# A minibinder against the Fe-S cluster biogenesis protein NfuA from Actinomycetes

Target sequence: MVPVHPQSCPGRPDRLRWILPPGVLSGTGVAAAVPAPLAALLRDGTLAEVRVEPGAVLTTLAAGRAWGRDGARIRSALHAALDEPAGWTAPADPHGDQRLHAAAAELLDGSAGAFARSHGGRMELVDARDGVVTVRMLGACRGCPAAASTLWQRVEEQLRRRCPGLRAVVDAGPAR

Starting binder: RSEEEERELRREAEELMEKEAEKNGVDEDDLERIKADVEAVLLVNPDISREELKQAIYEHFERFLNQ

Predicted starting complex, target first:
């Protein structure tokens, strides 16, 4: 039996993250197929979504459900499903790059961009592809490693909350 | 499990988490995160034993401290 540990998701009482040992599942994204015990919970309206993350599975309750009522059944179905790792299919998200790009653009136009501008800097979105967001930092933030480090941490954290499949946020370097 | 047994189990768990937080220098915000995670354990494992719950609490602190 694969050990799992539930974690709460801040701001999402309908969601639990189940931490897995490394290497149990491959692939990431909304599961297109899961083994029968877990699939039954999607069909009967107990769960709204099952998502695979690096090292975790995210389960989202359907509307009107509660962890205190359905939690034990979900835990049991998840354990059974994890004993059949071949039954998990998380296809490549065909719009993943587009959604990643949109999320990054919104963030750079919003709170993270505002933070950079308040410190005399600016950020440009260069590319968003294959889980990697490429940003060019301009102005005063380039000359201060501590401010740049803080800004990178905030951008990555905020973007990962919106796009759990994010692999990295990287600096494009100076334009040439 | 009776309502009285459940209340005692939860009281014991909270005491243990507060003790471990003080012992390890875990601040109040982080302790609240650990408490939320342990609540999730209780919600999905209604028949969890006292010993299993203690182990889960220690594992949550271990994971937190190793980040």

The structures and binding outcomes described here are all computed predictions, not measurements.

## The face of helix 2

Round 1 makes A40→Q in the starting binder, the initial template, where this helix 2 alanine rests against target L16. The result is a far poorer predicted binder, with no reliable docked arrangement. A long polar side chain probably cannot fit where a methyl group meets the target's leucine.

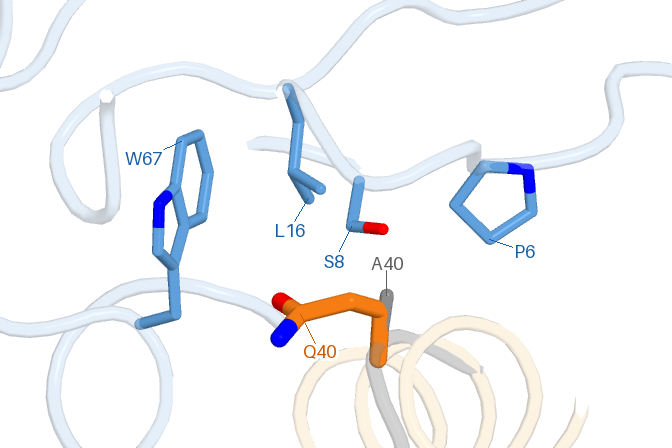
The binder's A40→Q is shown with target P6, S8, L16 and W67, with the old side chain gray, the new one orange and target residues blue. The close-ups each come from a single predicted structure, whose polar contacts are dashed; some don't hold up in repeat predictions, and the text doesn't count them.

Round 2 introduces V44→I on the same helix. The valine contacts target W18, G71 and R75, and its backbone hydrogen-bonds to R75. The modelled interface deteriorates. Isoleucine keeps these contacts and also reaches target P6, so the contacts alone do not explain the loss; the extra carbon may crowd the site.

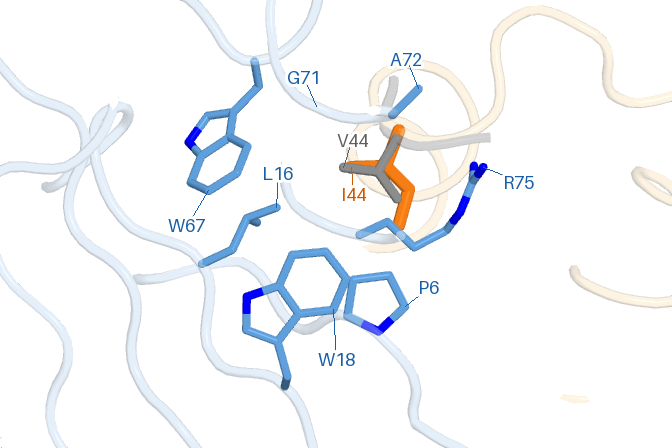
V44→I is shown with target P6, L16, W18, W67, G71, A72 and R75.

## Helix 3 and position 33

In round 3, E59→F replaces a helix 3 glutamate that only grazes target H5. This is predicted to boost binding greatly, and the variant becomes the template. F59 lies against target H5 and I19. Nearby, binder H60 gains a hydrogen bond to the backbone of target P6 and a contact with Q7, while binder R63 now meets target I19. The aromatic ring likely covers a patch that suits a charged carboxylate poorly, helping helix 3 settle onto the target's strands.

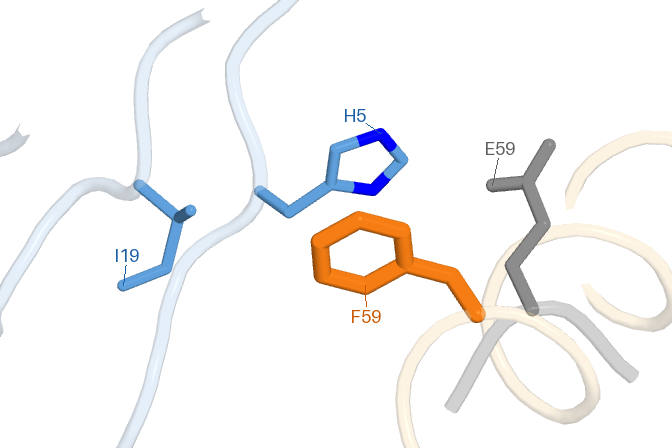
E59→F is shown with target H5 and I19.

Round 4 tests R33→P in helix 2, where the arginine hydrogen-bonds to the side chain and backbone of target S8 and touches P10. Predicted binding is essentially unchanged, and the template keeps R33. Proline only brushes S8, which suggests that the arginine's hydrogen bonds contribute little.

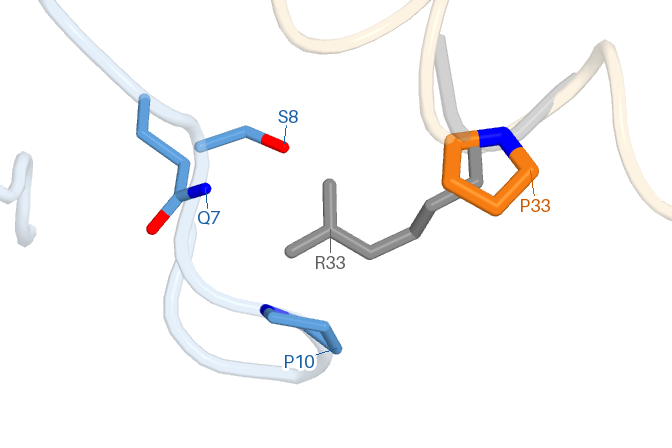
R33→P is shown with target Q7, S8 and P10.

Round 5 makes V44→W, at a valine that in this template touches target P6 as well as W18, G71 and R75. The modelled interface deteriorates severely, and no dependable placement of the binder emerges. The indole is probably much too large for the space between the target's strands and helix.

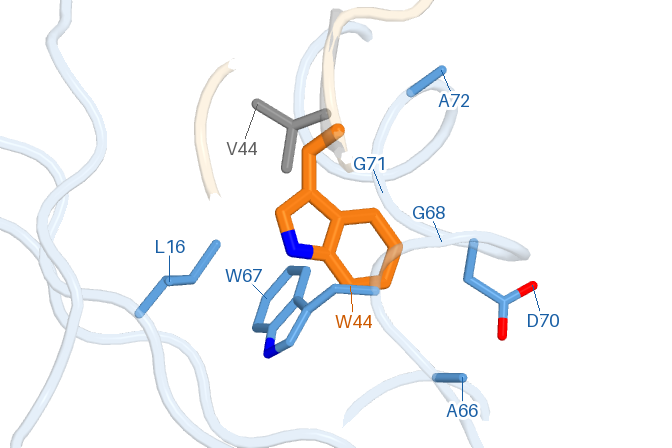
V44→W, with the variant laid onto the earlier design's pose, is shown with target L16, A66, W67, G68, D70, G71 and A72.

Round 6 brings R63→H to helix 3, where the arginine lies against target I19. The variant is a better predicted binder and becomes the template, now carrying F59 and H63. Histidine touches the same isoleucine, so the contacts do not account for the gain. A compact, mostly uncharged ring may suit this nonpolar neighbour better than a flexible, charged chain.

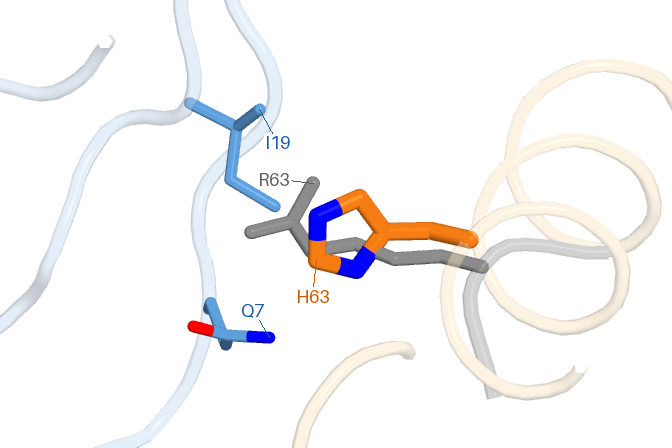
R63→H is shown with target Q7 and I19.

Round 7 tries R33→Y; in the present template, this arginine only skims target S8. The modelled interface is about as good as before, and the mutation is not retained. Tyrosine rests on target P10, while binder D37 loses its hydrogen bond to the side chain of target S8. These changes may offset each other, or both may be minor.

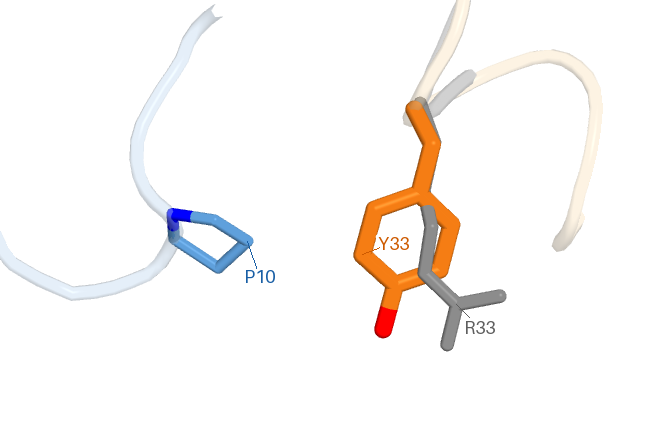
R33→Y is shown with target P10.

In round 8, F59→H exchanges the ring that contacts target H5 and I19. The mutation is predicted to diminish binding sharply. H59 keeps target H5 but loses I19. Binder H63 also leaves I19, hydrogen-bonding to target Q7, while binder V44 and H60 lose their packing against target P6 and Q7, respectively. The smaller, more polar ring seems unable to hold helix 3 over the isoleucine.

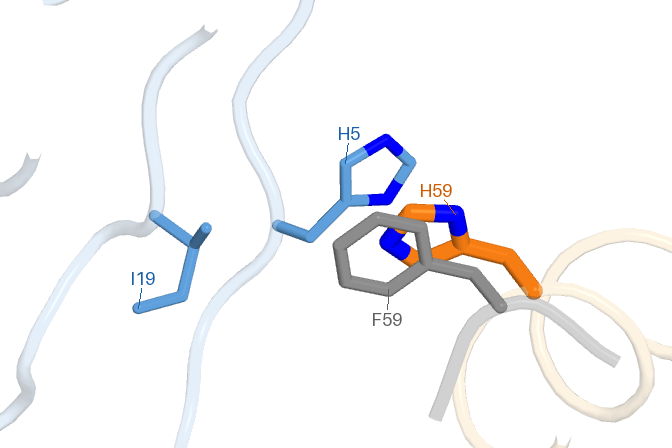
F59→H is shown with target H5 and I19.

Round 9 substitutes R33→Q, again at the arginine that skims target S8. Predicted binding holds steady, and R33 stays. Glutamine makes only glancing contact with target S8 and P10, and binder D37 again loses its bond to the S8 side chain. Such tolerance of very different residues suggests that position 33 is peripheral.

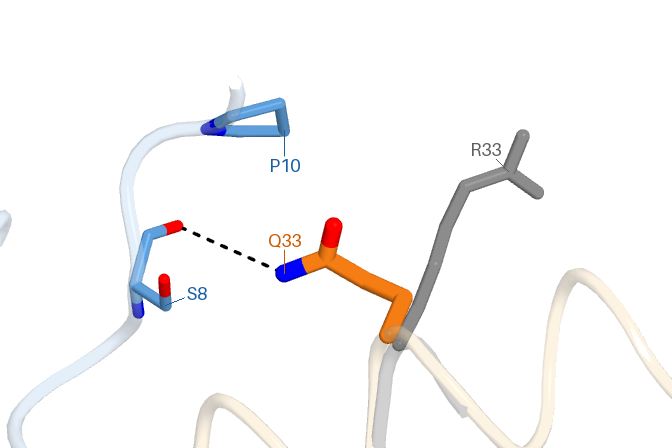
R33→Q is shown with target S8 and P10.

## Helix 2 and position 59

Round 10 makes D37→T in helix 2. The aspartate sits against target Q7 and hydrogen-bonds to both the backbone and side chain of S8. The variant is a comparable predicted binder, so the template keeps D37. Threonine preserves these interactions and adds a bond from its own backbone to S8; binder L43 and H60 also pick up target G68 and H5, respectively. A short polar side chain appears sufficient here, with or without a charge.

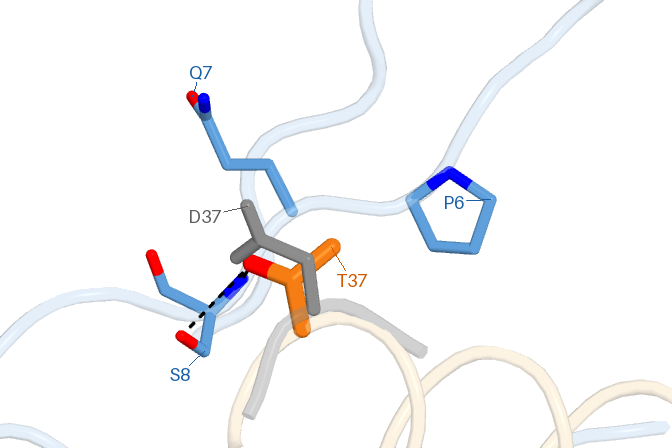
D37→T is shown with target P6, Q7 and S8.

With A40→M, round 11 alters the alanine that rests on target L16. The modelled interface deteriorates markedly. Methionine reaches target P6 and W67 as well as L16, and binder L43 gains target G68, but binder V44 loses target P6 and binder H60 loses Q7. Taken with the glutamine result, this suggests that a long side chain, polar or not, displaces the surrounding interface.

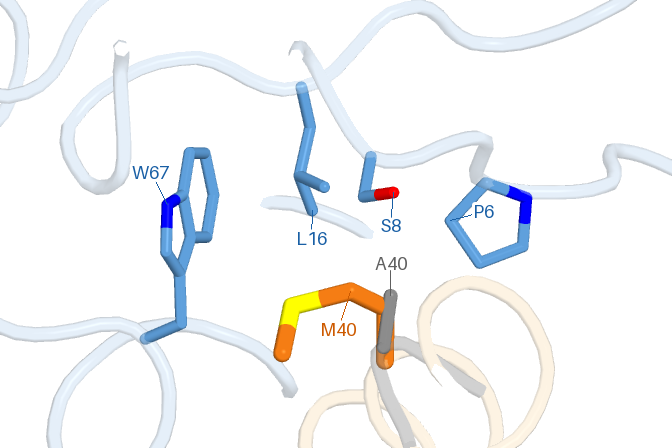
A40→M is shown with target P6, S8, L16 and W67.

Round 12 introduces D37→F in place of the aspartate that touches target Q7 and bonds to S8. This gives a much poorer predicted binder, whose position on the target is uncertain. The phenyl ring cannot supply the carboxylate's hydrogen bonds, and its bulk may also be an obstacle.

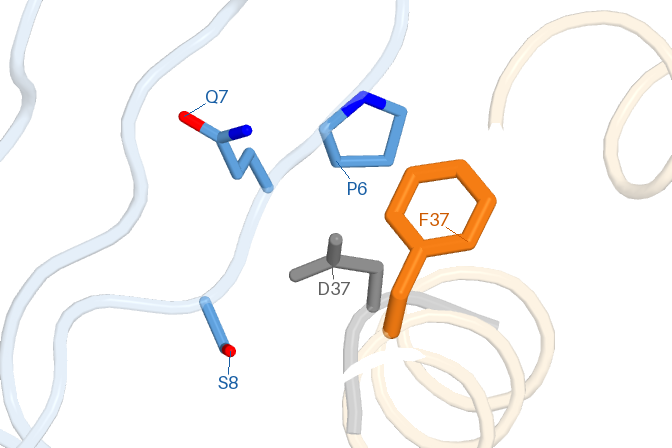
D37→F, with the variant laid onto the earlier design's pose, is shown with target P6, Q7 and S8.

In round 13, F59→Y adds a hydroxyl to the ring lying on target H5 and I19. There is little change in predicted binding, and F59 is kept. Tyrosine maintains both contacts, although binder H60 no longer packs against target Q7. The six-membered aromatic ring shared by phenylalanine and tyrosine is likely what matters.

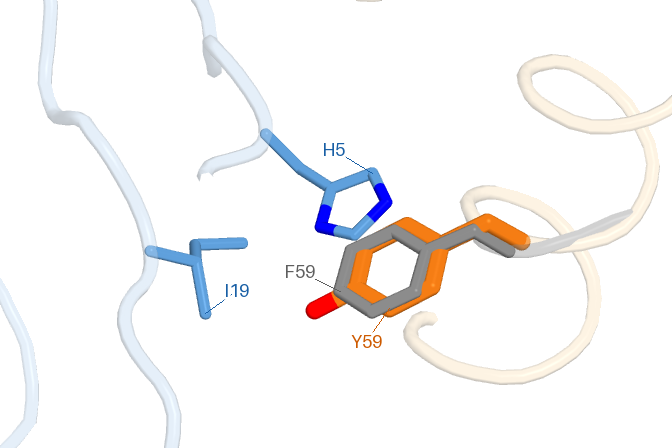
F59→Y is shown with target H5 and I19.

Round 14 tests D37→L, again replacing the partner of target Q7 and S8. Predicted binding is greatly diminished, and the complex cannot be modelled with confidence. Leucine is branched like aspartate and only moderately larger, which points to the loss of side-chain hydrogen bonding as a likely cause.

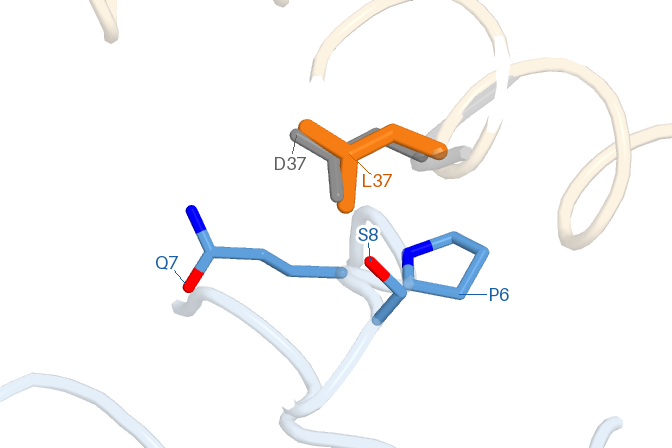
D37→L, with the variant laid onto the earlier design's pose, is shown with target P6, Q7 and S8.

Round 15 makes V44→Y at the valine nestled among target P6, W18, G71 and R75. The variant is a far poorer predicted binder and finds no convincing binding mode. As with tryptophan, the ring probably needs more room than the site offers.

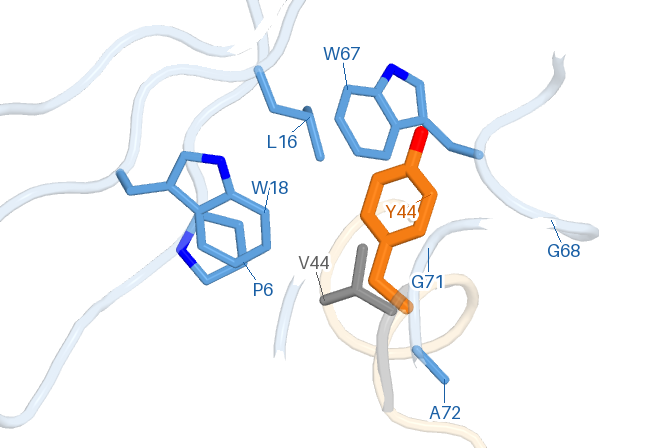
V44→Y, with the variant laid onto the earlier design's pose, is shown with target P6, L16, W18, W67, G68, G71 and A72.

Round 16 applies V44→L to the same valine, whose backbone also bonds to target R75. The modelled interface deteriorates badly. Leucine touches target P6, L16, W18 and G71 but loses R75 altogether. Binder A40 shifts from target L16 to P6 and binder L43 gains G68, while binder P46 and H60 lose target A72 and Q7, respectively. Leucine's longer reach seems to push the binder out of register; isoleucine, which shares valine's branching near the backbone, cost less.

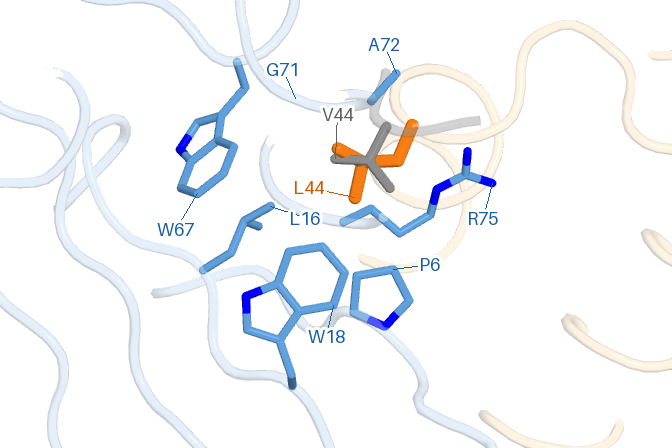
V44→L is shown with target P6, L16, W18, W67, G71, A72 and R75.

## The loop and helix 3

Round 17 places N45→E in the loop after helix 2, where the asparagine touches and hydrogen-bonds to target R75. Predicted binding stays level, and the template retains N45. Glutamate keeps the contact and forms a salt bridge with R75, but the backbone of binder V44 loses its bond to that arginine. One polar interaction apparently substitutes for another.

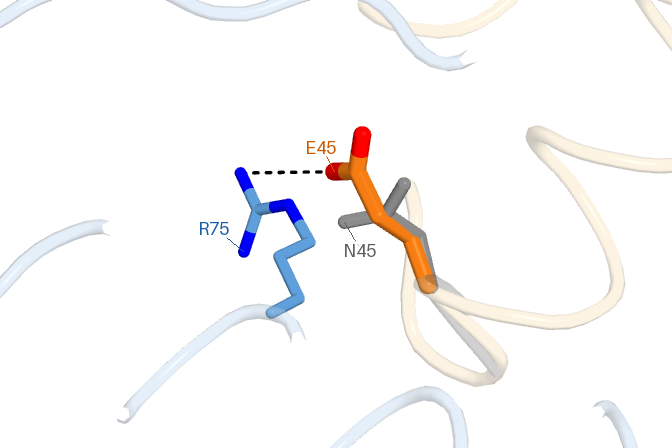
N45→E is shown with target R75.

In round 18, H63→F replaces the helix 3 histidine that lies against target I19. The modelled interface neither improves nor deteriorates appreciably, so H63 remains. Phenylalanine touches the same residue, suggesting that either ring serves and that greater hydrophobicity adds little.

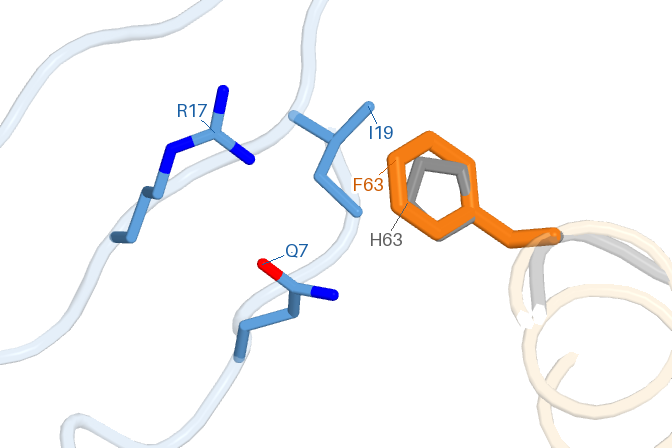
H63→F, with the old binder laid onto the new pose, is shown with target Q7, R17 and I19.

## The overall interface

The best design is the round 6 template, carrying E59→F + R63→H. It is a far better predicted binder than the starting design, and its interface is modelled with confidence.

Final binder: RSEEEERELRREAEELMEKEAEKNGVDEDDLERIKADVEAVLLVNPDISREELKQAIYFHFEHFLNQ

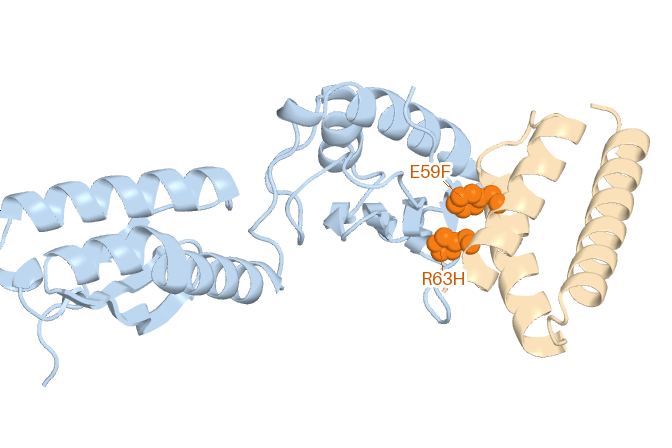
The whole final complex is shown with the target pale blue, the binder pale orange and side chains that differ from the start as orange spheres.

The predictions favor a binder that fits helix 2 closely against this target with small side chains. Alanine at 40 suits target L16, and valine at 44 suits the site formed by target P6, W18, G71 and R75; every larger residue tried at either position is predicted to diminish binding. Position 37 favors a short hydrogen-bonding residue, aspartate or threonine, facing target S8. Binder V41, L43 and P46 contact target P6, W67 and A72, respectively, though they were not varied.

On helix 3, the predictions favor phenylalanine or tyrosine at 59, spanning target H5 and I19, and histidine or phenylalanine at 63, also against I19. Binder H60 supports them with a bond to the backbone of target P6. Asparagine and glutamate at 45 pair about equally well with target R75, and position 33 tolerates varied chemistry. The choices to avoid are added bulk at 40 or 44, large nonpolar residues at 37, glutamate or histidine at 59, and arginine at 63.